Biochemist: The target is an aldehyde-activating protein from Lysobacter.

Target sequence: MSDPHPNLLPGGCHCGAVRLEFATALTPQDTAPRACDCDFCRKHGAAYVSDPTGRLRIRVADAAGLLAYRQGSEAALFRLCARCGVLVAVTYEQDGRLYAAVNATALDRRDAFLPAVDASPQLLSREQKIERWTRLWVGDVAVTGSG

Starting binder: GKTRKEKFEEKLEKFFEEDREEYEKYYRPLFEQVIYGLVETEEEFEKLKKDPEKFEIFRRMLRYLYRVFIGDNDEEFDRVFDEVFQ

Co-folded model of the target and the binder:
């Protein structure tokens, strides 16, 4: 079985404290990020890419360098650089496994993506959101730090 | 009746009949990510279909996956796509 992740998409925050590596079958030029229309995501101009068969590695010197912001009672967490505030990803944890969608603006190739397409996942129930996340988001996610 | 997504998936399965494990592990999740990522419901699909620019983006993303995993045959892809999504 050959490696299904031929594309390595690096990224990170502005200040360099948080780095990303997104390994995927997708190419930016054939991928449109999904622009979430919730208020938090719109304030950040965030639009997400994911690949359920892909791999995401987030590197940060220690756990305090990567914030987790929960909007209300939502199950998923927005992940931001604690130093410069750049939103890099949204994560969800279930049964010891992390899932993630990557904020395309945090990827080095951000300008190569197709125009974002609006999505309204906020209209889904909590259970529907969890099903969507575990089905569509990156399913091989690790955050590494000294922590 | 079957949804458009189910119809497209049925056509994909025919190409991978002899490699079912790889289909279920790699190809189906990728195609589903594109389809369900943009259109979770029939109402979302009808909205997408009314926006020609966004509909063409949807087609382009699926065409890419078709080229990579099935074959570099845009005419064949367009026939399958039109049969299912138009």
């Amino acid at each position: 079985m050959s490696d299904p992740h031929p594309n390595l998409l690096p990224g990170g925050c502005h200040c360099g404290a948080v780095r990303l590596e997104f390994a995927t079958a997708l190419t930016p030029q054939d991928t449109a990020p999904r622009a979430c229309d919730c208020d938090f995501c719109r304030k950040h101009g965030a639009a997400y890419v994911s690949d359920p068969t892909g791999r995401l590695r987030i590197r940060v010197a220690d756990a305090a360098g990567l914030l987790a912001y929960r909007q209300g009672s939502e199950a998923a967490l927005f992940r931001l650089c604690a130093r410069c505030g750049v939103l890099v990803a949204v994560t969800y944890e279930q049964d010891g496994r992390l899932y993630a969608a990557v904020n395309a603006t945090a990827l080095d190739r951000r300008d190569a993506f197709l125009p974002a397409v609006d999505a309204s996942p906020q209209l889904l129930s909590r259970e529907q959101k969890i099903e969507r996340w575990t089905r569509l988001w990156v399913g091989d996610v690790a955050v590494t730090g000294s922590g | 009746g079957k949804t458009r997504k189910e119809k497209f998936e049925e056509k994909l399965e025919k190409f991978f009949e002899e490699d079912r494990e790889e289909y279920e592990k790699y190809y189906r999740p990728l195609f589903e990510q594109v389809i369900y990522g943009l259109v979770e419901t029939e109402e979302e699909f009808e909205k997408l279909k009314k926006d020609p620019e966004k509909f063409e983006i949807f087609r382009r993303m699926l065409r890419y996956l078709y080229r990579v995993f099935i074959g570099d045959n845009d005419e064949e892809f367009d026939r399958v796509f039109d049969e299912v999504f138009q």

All structures and binding verdicts here come from computation rather than measurement.

The first candidate is I57V+M61V. Ile57 lies against the target's Pro115 and Val117, and Met61 against its Thr31 and Ala32. What happens?

Structural biologist: It is far inferior to the start by the score, with no reliable placement. Two shorter side chains probably leave helix 4 underpacked.

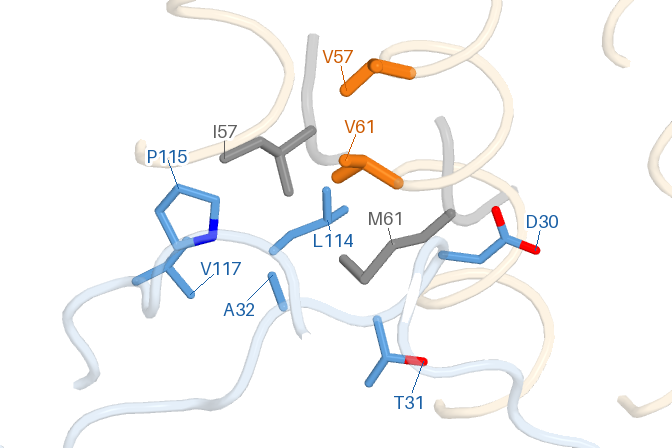
I57V+M61V near target Thr31, Ala32, Pro115 and Val117, with old side chains gray, new ones orange and target residues blue. The close-ups each come from a single predicted structure, whose polar contacts are dashed; some don't hold up in repeat predictions, and the text doesn't count them.

Biochemist: And K25Q+Y26W, in helix 2? Lys25 grazes the target's Thr53, while Tyr26 meets its Pro4.

Structural biologist: It is predicted to be severely damaging, and the binding position becomes uncertain. Tryptophan may be too bulky, but either mutation could be responsible.

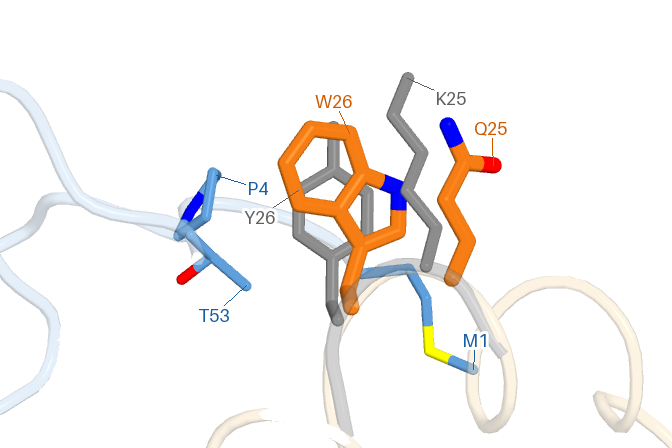
K25Q+Y26W near target Pro4 and Thr53.

Biochemist: L30Q+M61E changes the residues touching the target's Ala25, Thr31 and Ala32. How does it fare?

Structural biologist: It badly underperforms in silico, giving no trustworthy complex. Both hydrophobic contacts turn polar, and the glutamate may be repelled by the target's Asp30.

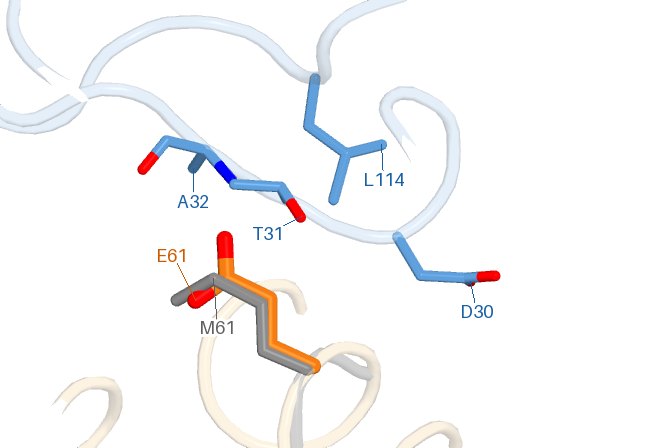
M61E near target Asp30, Thr31 and Ala32.

Biochemist: What about K54R? Lys54 rests on the target's Val117.

Structural biologist: It is predicted to bind more weakly. Arginine keeps that contact and adds a hydrogen bond to the backbone of the target's Ala116, so the contacts don't explain the decline.

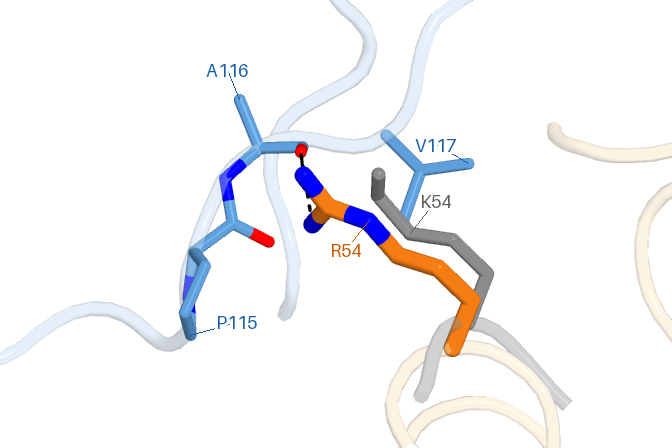
K54R near target Ala116 and Val117.

Biochemist: Take Q33M+L38N. Gln33 hydrogen-bonds to the target's Ser50 backbone and touches its Pro52 and Leu136; Leu38 contacts its Arg34 and Val117.

Structural biologist: The pair is predicted to be tolerated, without gain. Met33 nestles among the target's Leu26, Pro52 and Leu136, while Asn38 only brushes its Val117. Added packing may offset lost packing. The start remains the current lead.

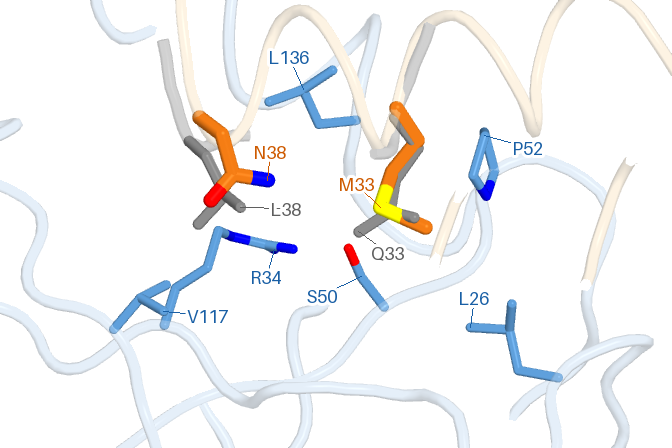
Q33M+L38N near target Leu26, Pro52, Val117 and Leu136.

Biochemist: Q33E+K54F alters that same glutamine and the lysine on the target's Val117. The result?

Structural biologist: The modelled interaction gets much weaker, with no dependable pose. One position gains a charge and the other loses one; this candidate cannot separate their effects.

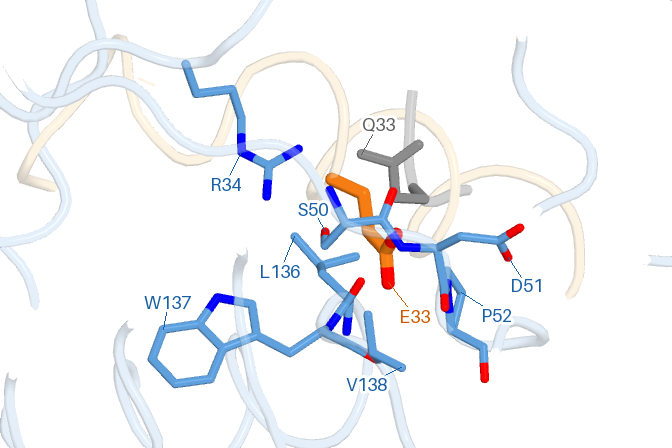
Q33E near target Ser50, Asp51, Pro52 and Leu136.

Biochemist: Then Q33E alone, at the target's Ser50, Pro52 and Leu136?

Structural biologist: It is far inferior by the score and also fails to dock convincingly, so this mutation suffices to explain the previous result. Since methionine is accommodated, the likely problem is burying a negative charge near the target's Asp51.

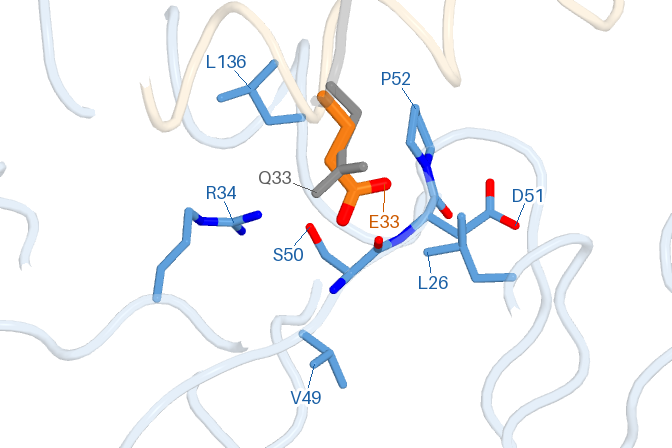
Q33E near target Ser50, Asp51, Pro52 and Leu136.

Biochemist: What does Y27K do? Tyr27, in helix 2, has no consistent target contact.

Structural biologist: It outperforms the start in silico and becomes the current lead. Lys27 makes no steady contact either, so the effect is presumably indirect. The interface shifts: Leu30 moves to the target's Leu26, and Gln33 hydrogen-bonds to its Arg34.

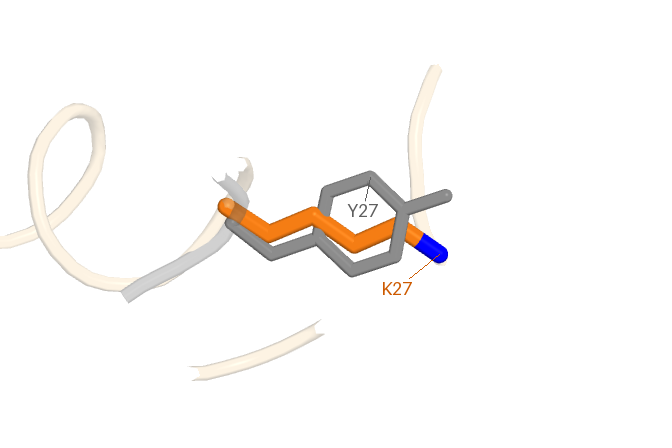
Y27K, with no target residue close enough to draw.

Biochemist: Consider Q33M+V68K. Gln33 now touches the target's Arg34, Pro52 and Leu136, while Val68 has no regular partner.

Structural biologist: This is predicted to bind more tightly, and both mutations join the current lead. Met33 fits against the target's Leu26, Pro52 and Leu136, and Lys68 skims its Ala25. Elsewhere, Glu44 gains a hydrogen bond to the target's Ser120 backbone, and Lys47 a salt bridge to its Asp118. The broader interface may explain the gain, but neither mutation can claim it alone.

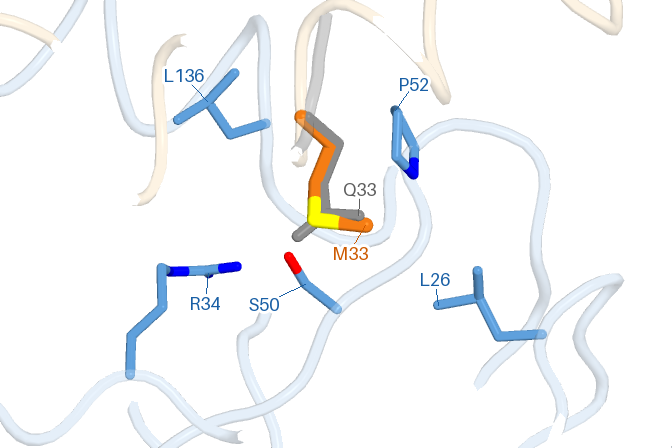
Q33M near target Leu26, Pro52 and Leu136.

Biochemist: And V39I, at a loop position without lasting target contact?

Structural biologist: The modelled interaction is essentially unchanged. Isoleucine doesn't engage the target either, and is not adopted here.

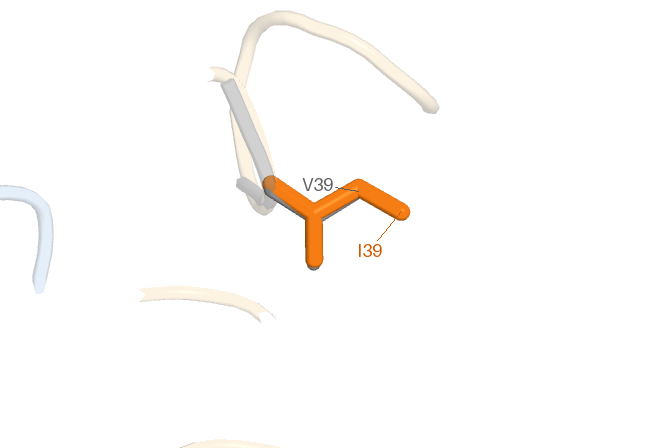
V39I, with no target residue within drawing range.

Biochemist: What about E9F+V39I? Glu9, in helix 1, also lacks a steady target partner.

Structural biologist: The pair is superior by the score and enters the current lead. Neither new residue engages the target, and Met33 loses contact with the target's Leu136, so contacts offer no explanation. Since V39I alone is neutral, Phe9 seems to matter, perhaps by stabilizing the binder, possibly with Ile39.

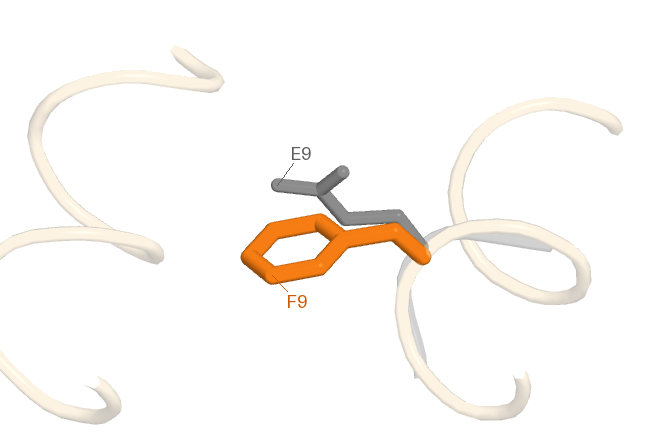
E9F, with no target residue near enough to show.

Biochemist: Next, M61Y+Y64F. Met61 covers the target's Thr31 and Ala32; Tyr64 hydrogen-bonds to its Ala25 backbone and touches its Leu26, Thr27 and Asp30.

Structural biologist: It performs about equally in silico and is not retained. Both rings preserve the packing, but the hydrogen bond disappears with the hydroxyl, and Arg60 loses its target contacts. Extra packing by Met33 and Tyr36 may compensate.

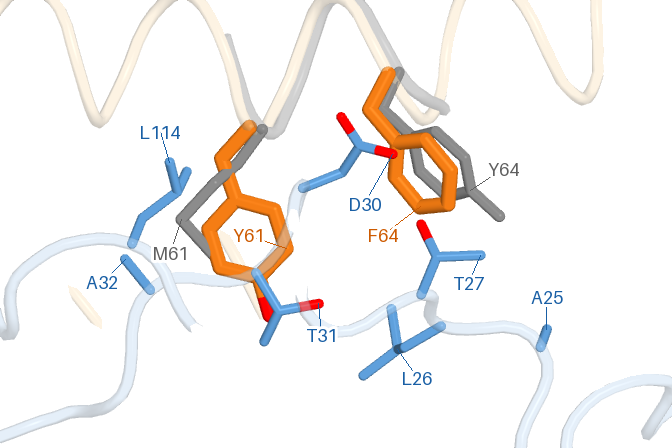
M61Y+Y64F near target Ala25, Thr27, Thr31 and Ala32.

Biochemist: How about E32Q+K54L? Glu32 lightly touches the target's Arg135 and Leu136. Lys54 now bonds to its Ala116 backbone besides contacting its Val117.

Structural biologist: Predicted binding is much weaker, with no credible arrangement. Leucine cannot supply that hydrogen bond, although arginine supplies it and still underperforms. Losing the charge near the target's Arg135 could also contribute.

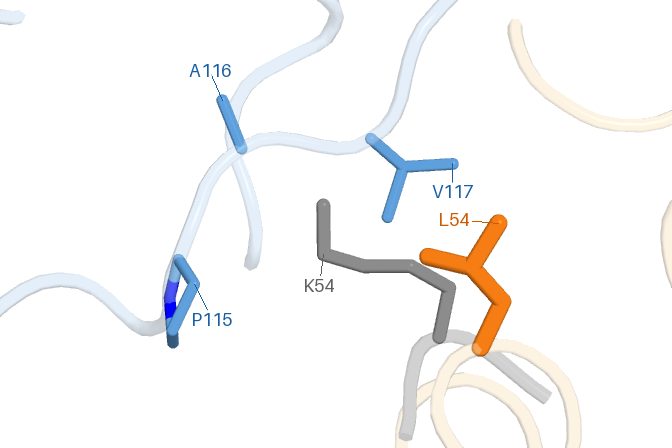
K54L near target Pro115, Ala116 and Val117.

Biochemist: And E44F? Glu44, in helix 3, hydrogen-bonds to the target's Ser120 backbone.

Structural biologist: That is predicted to be highly damaging. Phenylalanine finds no stable partner, while Glu40 loses the target's Leu124 and Met61 its Thr31. The glutamate probably anchors this edge of the interface.

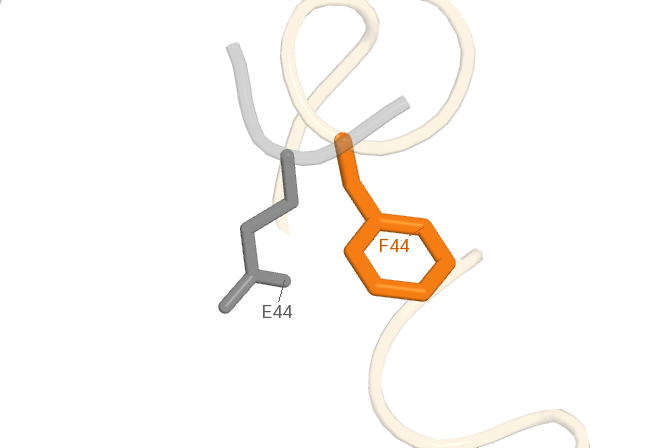
E44F, with no target residue close enough to draw.

Biochemist: E40D shortens a loop residue that touches the target's Leu124 and forms a salt bridge with its Arg132. What follows?

Structural biologist: The candidate is level with the current lead by the score, so the lead stays. Aspartate gives up the packing but keeps the salt bridge, suggesting charge matters more than length.

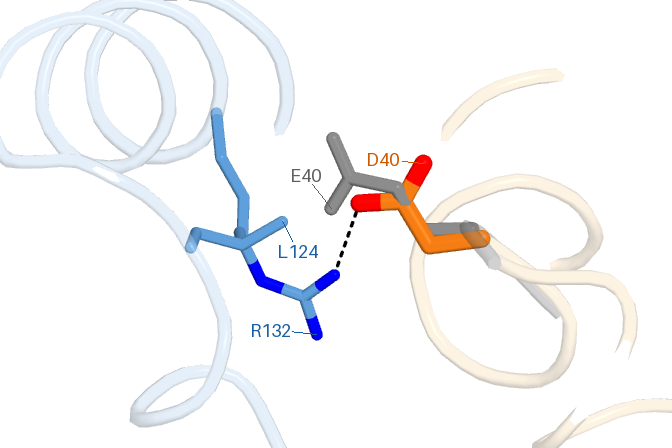
E40D near target Leu124 and Arg132.

Biochemist: What of L30T+K68M? Leu30 contacts the target's Leu26 and Asp51, and Lys68 grazes its Pro6 and Ala25.

Structural biologist: The modelled interaction gets weaker. Thr30 hydrogen-bonds to the target's Asp51 but leaves its Leu26, while Met68 remains peripheral. Lost hydrophobic packing is a plausible cause, though the lost charge could matter too.

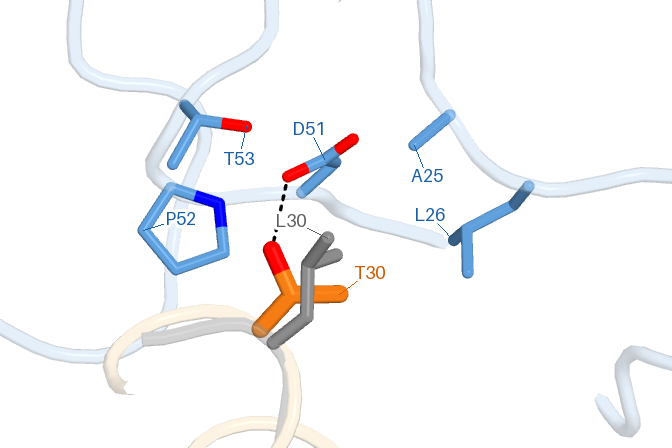
L30T near target Leu26 and Asp51.

Biochemist: And Y36D? Tyr36 leans on the target's Leu136, and its own backbone hydrogen-bonds to the target's Arg132.

Structural biologist: It is predicted to be tolerated, but does not displace the current lead. Aspartate keeps both contacts and adds a salt bridge to the target's Arg135. The backbone bond needs no particular side chain, which may explain the tolerance.

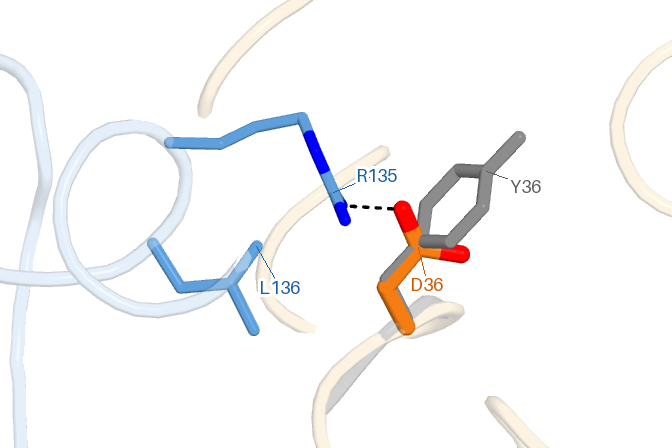
Y36D near target Arg135 and Leu136.

Biochemist: What about E32D, at the glutamate skirting the target's Arg135 and Leu136?

Structural biologist: Predicted binding hardly changes, and the mutation is left out. Asp32 sits against the target's Arg135, so either acid appears to suit this edge.

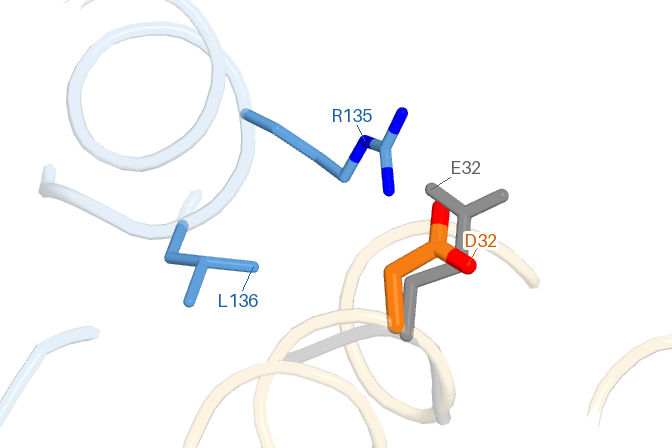
E32D near target Arg135 and Leu136.

Biochemist: Which design is best overall?

Structural biologist: The one carrying E9F+Y27K+Q33M+V39I+V68K. It is far superior to the start by the score, with a confidently predicted interface.

Final binder: GKTRKEKFFEKLEKFFEEDREEYEKYKRPLFEMVIYGLIETEEEFEKLKKDPEKFEIFRRMLRYLYRKFIGDNDEEFDRVFDEVFQ

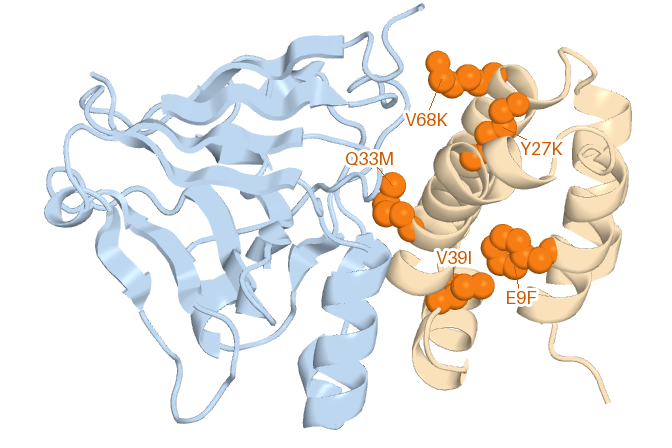
The final complex, with the target pale blue, the binder pale orange and side chains differing from the start as orange spheres.

Biochemist: So what does this target want from a binder?

Structural biologist: The predictions favor hydrophobic packing flanked by polar anchors. On helix 2, Pro29, Leu30 and Met33 cover the target's Leu26 and Pro52 region, and Leu38 meets its Arg34 and Val117. On helix 4, Ile57 meets the target's Pro115, while large side chains at 61 and 64 cover its stretch from Leu26 to Ala32.

The target's Arg132 takes backbone hydrogen bonds from binder positions 36 and 37, plus a salt bridge from either acid at 40. The models also favor Glu44 at the target's Ser120 backbone and Lys54 at its Ala116 backbone. Lys47 and Arg60 pair with its Asp118 and Asp30, though losing the Arg60 contacts can be tolerated. Away from the interface, Lys27 and probably Phe9 help.

They argue most directly against glutamate at 33, phenylalanine at 44 and arginine at 54. Polar replacements at 30, valines at 57 and 61, glutamate at 61, tryptophan at 26 and leucine at 54 also look unfavorable, but that evidence comes only from paired mutations.